# Fitting a minibinder to pyrroline-5-carboxylate reductase

The surface covered by this binder was formed by helices from near the two ends of the target chain, and it mixed charged side chains with nonpolar ones. The target was pyrroline-5-carboxylate reductase from Nitrosomonadales, possibly a single domain of it, and the binder was a 94-residue miniprotein.

Target sequence: MGTTLWLEKEAQIDAVTAISGSGPAYVFLFIEALQEAAAELGFTPDQARTLSLETFLGAAKLASQSTEDAATLRARVTSKGGTTERAILVMENAGIRQIIGQAAQAASLRSRELGEELGKMGSRGTI

Starting binder sequence: HMSDAELVEYINARLRRYFRVLLRQARREGIDPDAVLGQLGRFLSAFNYGILSGRLSRRDRRFIMRALAALDPDGDDFDYDALDRLQRIARRLR

Co-folded model of the target and the binder:
Amino acid sequence: MGTTLWLEKEAQIDAVTAISGSGPAYVFLFIEALQEAAAELGFTPDQARTLSLETFLGAAKLASQSTEDAATLRARVTSKGGTTERAILVMENAGIRQIIGQAAQAASLRSRELGEELGKMGSRGTI
Amino acid sequence: HMSDAELVEYINARLRRYFRVLLRQARREGIDPDAVLGQLGRFLSAFNYGILSGRLSRRDRRFIMRALAALDPDGDDFDYDALDRLQRIARRLR
């Protein structure tokens, strides 16, 4: 492996941070938005919370345990002309993939900035 | 006294520095860099969960803080015993 590969892997530390470090906040935001959607559909706060959390847990558990990728699992629950297809089209047309990609890039950039700031402070007193 | 958010941010920043040094050590030893990056992801996930859930004990928190602070970026010897203990803490949380 050449030196260029290792420099790329060091840069990927910020990318891992963007996914695994910041990722829980992205998930909490999704759950919050789904709860808000449930409330707009007429559910009480307790119902909205339960429906949203159980939906997310079930889907995440299935994706984690399955040998099929998420795209395949999504297709299996999406019938042509159905309610899920309509909802997925709304999300795709709004650019959800681009939004998530831009968010992860922003988190990765911020992780690099903070690492540079910490390096500049590394010779200052101990905590 | 740190809030949970401040503690999460502090530990994430220290893990980034720690793993930059670990990745350099892995290069010298010919170890797969993707395995090192995977371990970083596991630590980030487990320690953030431990802090936010209240399941990270004060003893384990103190060890994490000391292990991440004790890093010698110019040293030739990486403390693999500390890394092993960090891994055990992470497994208990997940």
């Amino acid at each position: 492996m050449g030196t260029t590969l290792w420099l790329e892997k060091e840069a990927q530390i910020d990318a891992v941070t963007a996914i695994s470090g910041s990722g829980p906040a992205y998930v909490f935001l999704f759950i919050e938005a789904l709860q808000e959607a449930a409330a707009e559909l007429g559910f009480t706060p307790d119902q909205a919370r339960t429906l949203s959390l159980e939906t997310f847990l079930g889907a995440a558990k299935l994706a984690s345990q399955s040998t099929e990728d998420a795209a395949t699992l999504r297709a299996r629950v999406t019938s042509k002309g159905g309610t899920t297809e309509r909802a997925i089209l709304v999300m795709e047309n709004a650019g959800i993939r681009q939004i998530i990609g831009q968010a992860a890039q922003a988190a990765s950039l911020r992780s690099r900035e903070l690492g540079e700031e910490l390096g500049k402070m590394g010779s200052r007193g101990t905590i | 006294h740190m809030s949970d958010a401040e503690l999460v941010e502090y530990i994430n920043a220290r893990l980034r520095r720690y793993f930059r040094v670990l990745l350099r050590q892995a290069r010298r030893e010919g170890i797969d860099p993707d395995a090192v990056l995977g371990q970083l992801g596991r630590f980030l996930s487990a320690f953030n969960y431990g802090i936010l859930s209240g399941r990270l004990s004060r003893r384990d928190r103190r060890f994490i803080m000391r292990a991440l602070a004790a890093l010698d970026p110019d040293g030739d010897d990486f403390d693999y015993d500390a890394l092993d203990r960090l891994q055990r803490i992470a497994r208990r949380l997940r």

All structures here were computed, and every verdict on binding is a prediction drawn from a modeled interface, with nothing measured.

At the outset, the binder's first helix lay against target residues from T3 to D14 and also reached target S111. Its second helix ran along the target from W6 to G21. Each candidate was made by mutating the best design so far, called the incumbent, and its mutations were carried forward only if it displaced that design.

## 1. P73→D

The loop mutation P73→D left predicted binding about the same. Neither proline nor aspartate made lasting contact with the target, so the new charge had no partner there. Elsewhere, binder E9 met target L114 and binder R16 shifted from target S111 to G115, without evident benefit. The starting design remained the incumbent.

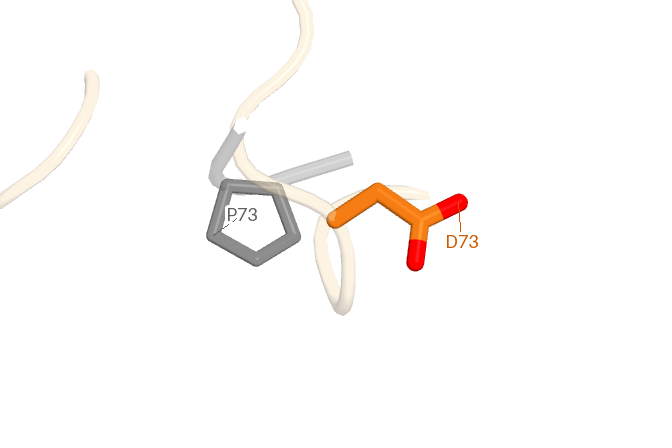
Binder P73→D, with the old side chain gray and the new one orange; target residues, blue in close-ups, are too distant to be drawn here. These views use one predicted model apiece and draw its polar contacts as dashes; a bond that most other predictions lack is treated as absent in the text.

## 2. R27→Y

With R27→Y in the first helix, the candidate came out level in the prediction. Arginine had hydrogen-bonded to target T3 and rested against T3 and W6. Tyrosine gave up T3 but lay against target M1 and W6, suggesting that an aromatic ring could compensate for the lost bond. The mutation was not kept.

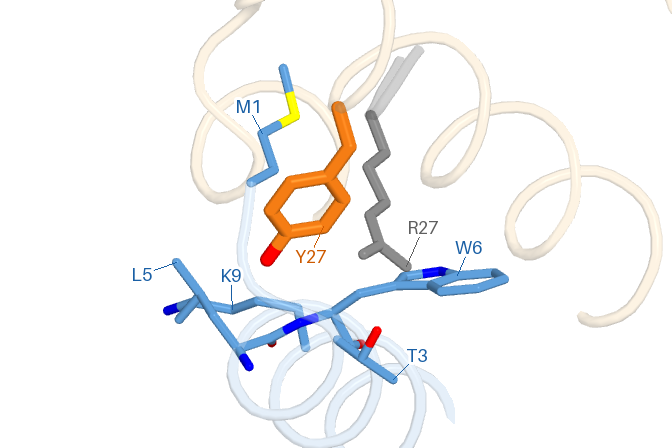
Binder R27→Y beside target M1, T3, L5, W6 and K9.

## 3. L23→Q and G41→A

Together, L23→Q and G41→A were predicted to diminish binding greatly. In the first helix, L23 had nestled against target W6, K9 and E10, while G41 in the second only grazed target V16 and S20. The candidate could not be placed reliably on the target and was discarded. A polar amide may have suited the tryptophan's neighborhood poorly, or the added methyl group may have crowded the interface, but the two effects could not be separated.

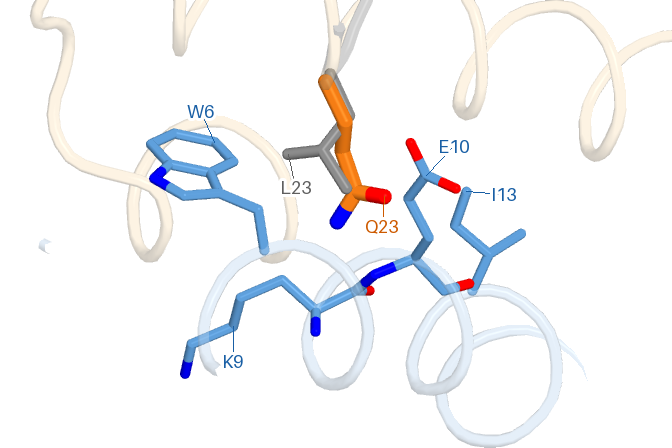
Binder L23→Q, with the variant laid onto the earlier design's pose, near target W6, K9, E10 and I13.

## 4. L23→M

The predicted effect of L23→M was neutral. Methionine covered the same target residues as leucine, W6, K9 and E10, although binder L37 lost touch with target K9. The site appeared to accept another nonpolar side chain of similar size. Leucine stayed.

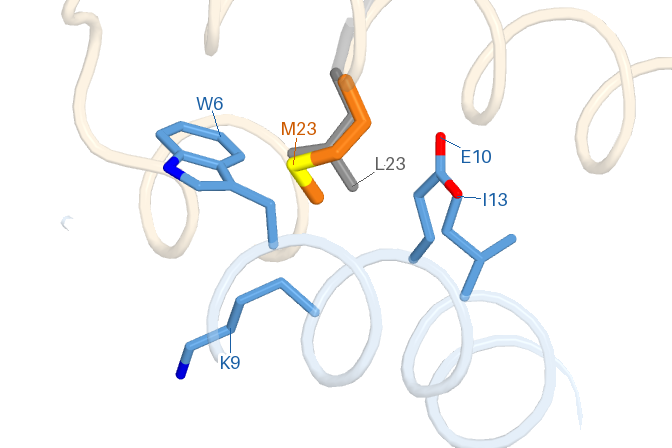
Binder L23→M among target W6, K9, E10 and I13.

## 5. L44→Y

A candidate carrying L44→Y in the second helix was expected to bind about as well as the incumbent. Tyrosine preserved leucine's contacts with target V16, S20 and G21, and also touched and hydrogen-bonded to target T17. Binder R16, meanwhile, lost target S111. There was evidently room for a ring, but the added bond brought no net gain and the mutation was dropped.

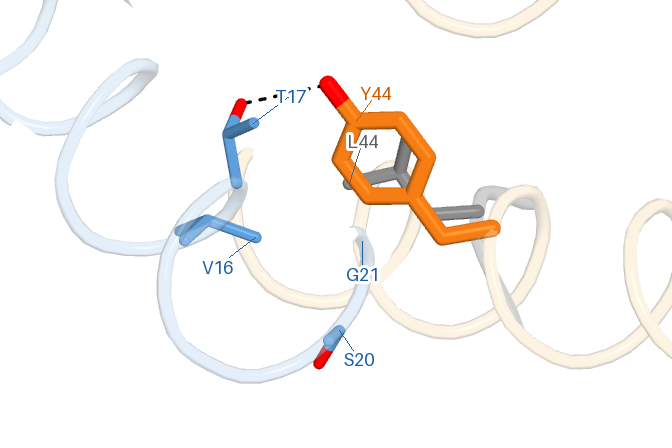
Binder L44→Y facing target V16, T17, S20 and G21.

## 6. L40→Q

The mutation L40→Q, also in the second helix, was predicted to boost binding. Leucine had offered only nonpolar contact with target I13 and V16. Glutamine retained that contact and added hydrogen bonds to target T17 and the backbone of I13. Its advantage probably lay in reaching polar groups that leucine could not satisfy while still covering the nonpolar ones.

Elsewhere, binder R16 moved from target S111 to G115, binder R27 lay less closely against target T3, and binder L37 left target K9. This candidate became the incumbent.

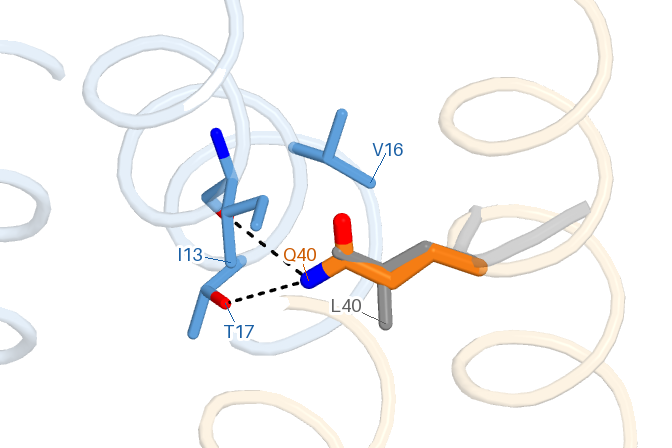
Binder L40→Q next to target I13, V16 and T17.

## 7. P33→E

With P33→E, the candidate came out behind in the prediction. Proline, early in the second helix, had sat against target W6 and K9. Glutamate might have paired with that lysine, but no trustworthy bound arrangement emerged. A compact, rigid ring plausibly fitted beside the tryptophan better than a flexible, charged side chain. Proline was retained.

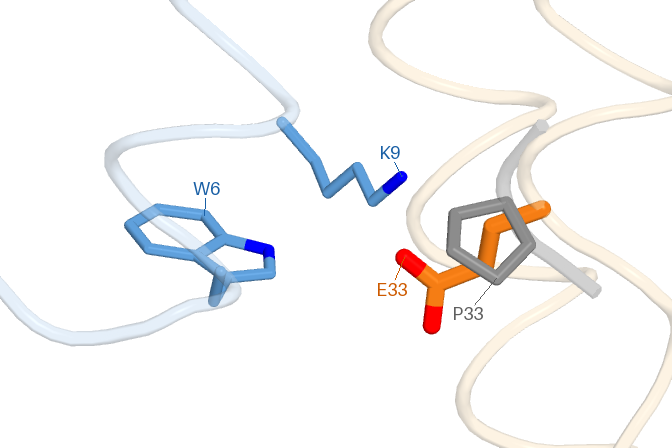
Binder P33→E near target W6 and K9.

## 8. E9→L and R20→L

The first-helix pair E9→L and R20→L had a positive predicted effect. Binder E9 had rested against target L114, which the new leucine only brushed. Binder R20 had formed a salt bridge with target E10 and touched I13, whereas L20 simply lay against E10.

These sparser contacts did not explain the gain. Leucine favors helices and is less costly to shield from water than a charged residue, and either property may have helped. Neither mutation could be credited alone, and both passed into the new incumbent.

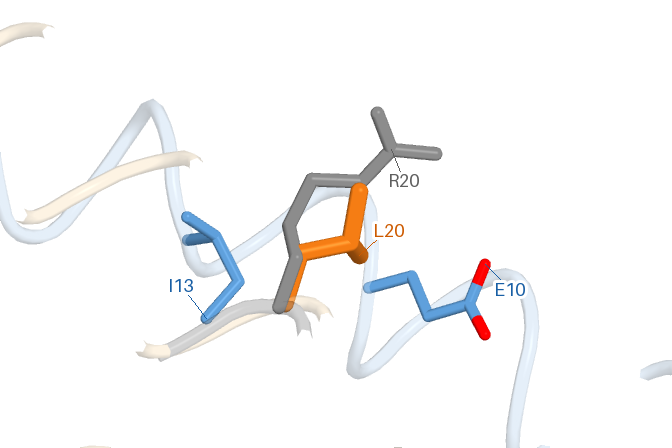
Binder R20→L beside target E10 and I13.

## 9. R24→I and R27→L

Combining R24→I with R27→L gave what was expected to be a much weaker binder. In the first helix, R24 had made a salt bridge with target E10, and R27 had hydrogen-bonded to target T3 while leaning on W6. The modeled complex became too uncertain to reveal new contacts. Shorter aliphatic side chains could form neither polar interaction and may have offered little in return, though the blame could not be divided. Both arginines stayed.

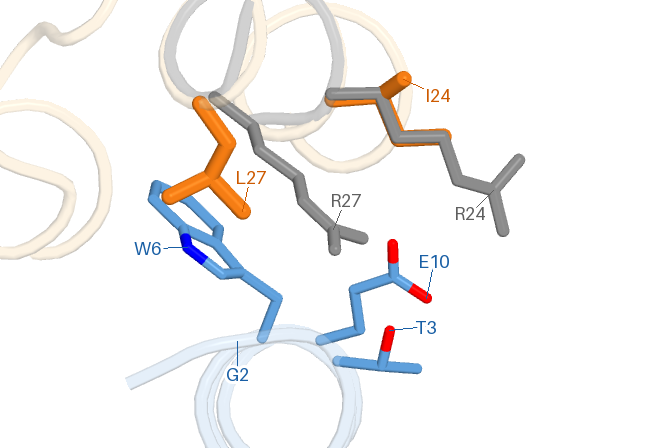
Binder R24→I and R27→L, with the variant laid onto the earlier design's pose, near target G2, T3, W6 and E10.

## 10. I31→L and L37→I

The swaps I31→L and L37→I were predicted to diminish binding. Binder position 31, in a loop, skimmed target W6 with either residue. In the second helix, L37 had touched target Q12, I13 and V16, but isoleucine no longer reached V16. Isoleucine branches closer to the backbone, so altered shape was a plausible cause, although the loop mutation may have contributed. Neither was kept.

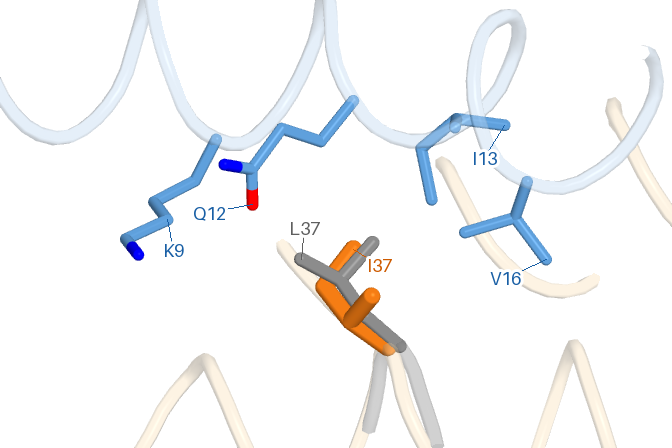
Binder L37→I among target K9, Q12, I13 and V16.

## 11. A13→P and R17→N

The candidate with A13→P and R17→N came out ahead in the prediction. Both positions lay in the first helix, where A13 had made only glancing contact with target L118, and R17 with target G119 and G122. Proline settled against target L114 and L118, while asparagine met target G115 and hydrogen-bonded to its backbone. Binder L44 also gained contact with target T17.

Proline often disturbs a helix, but here its ring found nonpolar partners. Glycine leaves the backbone accessible, which probably suited asparagine's short amide. The credit belonged to the pair, and this candidate took over as the incumbent.

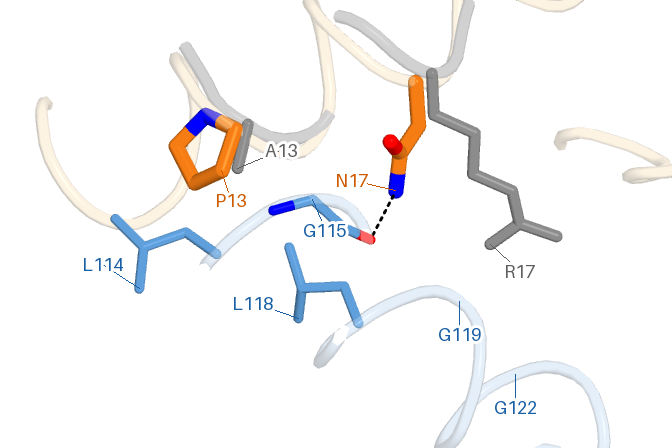
Binder A13→P and R17→N facing target L114, G115, L118, G119 and G122.

## 12. R14→A and N17→D

The predicted effect of R14→A with N17→D was negative. Alanine lost the contact that binder R14 had made with target L118. Aspartate only grazed target G115 and L118, and the hydrogen bond to G115 vanished, perhaps because a carboxylate cannot donate one as an amide can.

Binder P13 also lost target L114, and binder N12 replaced N48 in bonding to the backbone of target G21. Either mutation could have caused the setback, and both were rejected.

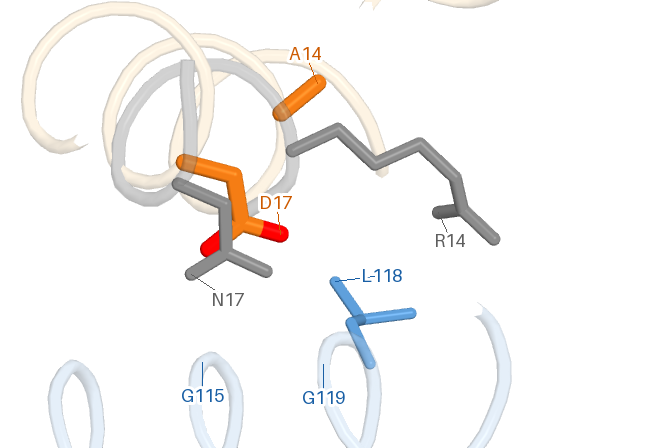
Binder R14→A and N17→D near target G115, L118 and G119.

## 13. D84→R

Reversing a charge with D84→R made no clear difference to predicted binding. This position in the fourth helix engaged the target with neither side chain, and the incumbent stood.

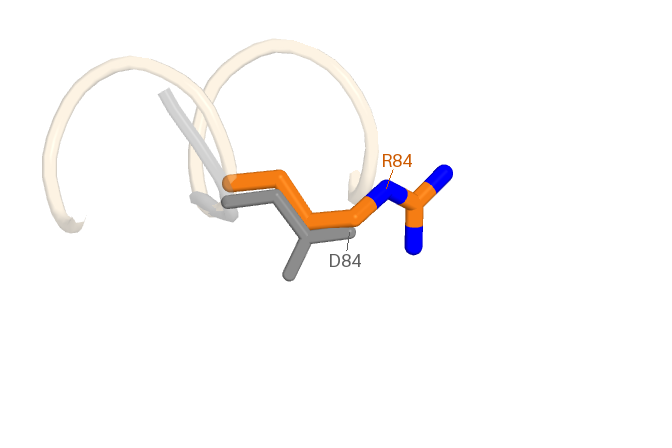
Binder D84→R, with no target residue near enough to draw.

## 14. V8→I

The candidate bearing V8→I finished level in the prediction. Although it belonged to the first helix, binder position 8 had no persistent target contact before or after, so the extra carbon had nothing there to cover. Valine remained.

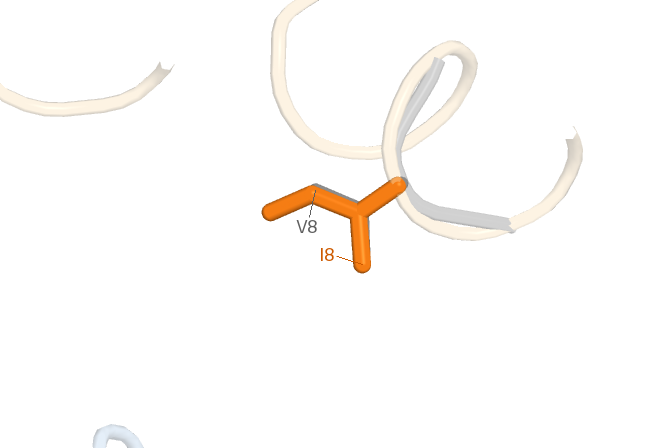
Binder V8→I, with no target residue close enough to be shown.

## 15. R24→K and R27→F

With R24→K and R27→F, binding was expected to stay about the same. The salt bridge to target E10 and the hydrogen bond to target T3 both disappeared. Instead, lysine rested on target W6, and phenylalanine spread across target L5, W6 and K9. Binder L20 also reached W6, while binder L23 lost target E10.

Those polar bonds were therefore replaceable in the model. Unlike the mutations of candidate 9, this pair may have compensated through broader contact around the tryptophan. It was not carried forward.

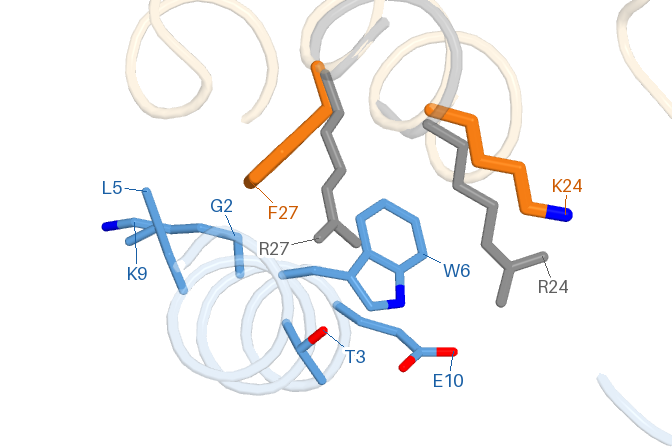
Binder R24→K and R27→F around target T3, L5, W6, K9 and E10.

## 16. G38→A

The mutation G38→A was neutral in the prediction. Neither residue at this second-helix position held a contact with the target, and any helix stabilization by alanine did not show in the outcome. The incumbent was unchanged.

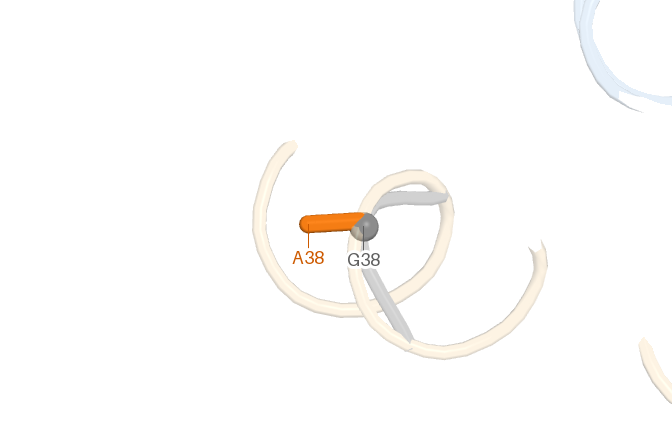
Binder G38→A, with no target residue within drawing range.

## 17. R16→K

The candidate with R16→K came out far behind in the prediction. Arginine, in the first helix, had touched target I13, D14 and G115 and formed a salt bridge with D14. Lysine kept the bridge and the I13 contact but lost G115. Binder N17 also let go of target G115, hydrogen bond included, and binder P13 lost target L114.

Charge alone was thus insufficient. Arginine's longer reach and broad guanidinium group probably linked the two parts of the target surface and held neighboring binder residues in place. It was retained.

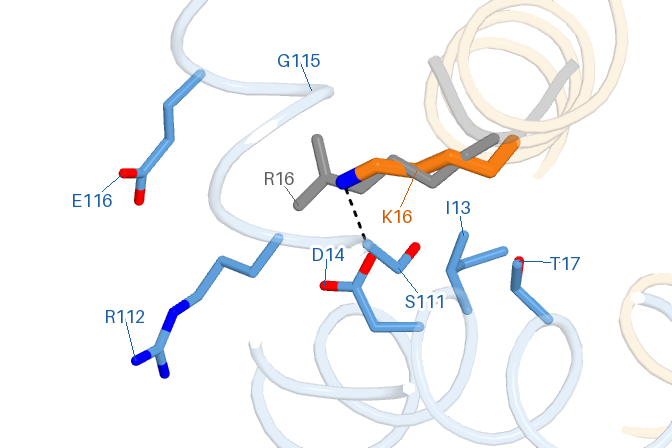
Binder R16→K among target I13, D14, T17, S111, R112, G115 and E116.

## The final design and what the target favored

The best design was candidate 11, which carried E9→L, A13→P, R17→N, R20→L and L40→Q. It came out far ahead of the starting design in the prediction, with a confidently modeled interface.

Final binder sequence: HMSDAELVLYINPRLRNYFLVLLRQARREGIDPDAVLGQQGRFLSAFNYGILSGRLSRRDRRFIMRALAALDPDGDDFDYDALDRLQRIARRLR

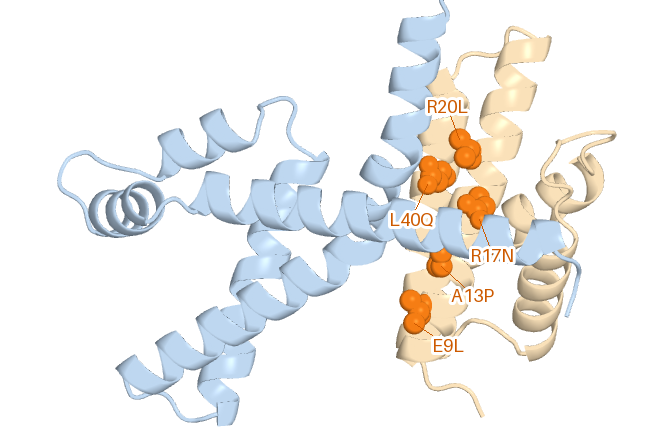
The final complex, with the target pale blue, the binder pale orange and the side chains that differ from the start as orange spheres.

The predictions favored arginine at binder position 16, spanning target I13, D14 and G115, and glutamine at 40, combining nonpolar contact with hydrogen bonds to target I13 and T17. These preferences rested on single mutations. Paired mutations supported binder P13 with N17 against target L114, G115 and L118, where binder R14 also lay, and leucines at binder positions 9 and 20.

Around target W6, the models favored proline at binder position 33 and accepted leucine or methionine at 23 and arginine or an aromatic ring at 27. Leucine appeared to suit binder position 37, and leucine or tyrosine served at 44. Binder R24 and D34 paired with target E10 and K9, respectively, while binder N48 and L52 extended the interface to target G21 and F28.

The predictions argued most strongly against R16→K and the pairs L23→Q with G41→A and R24→I with R27→L. They also disfavored P33→E, I31→L with L37→I, and R14→A with N17→D, and offered no reward for single mutations at positions that did not touch the target.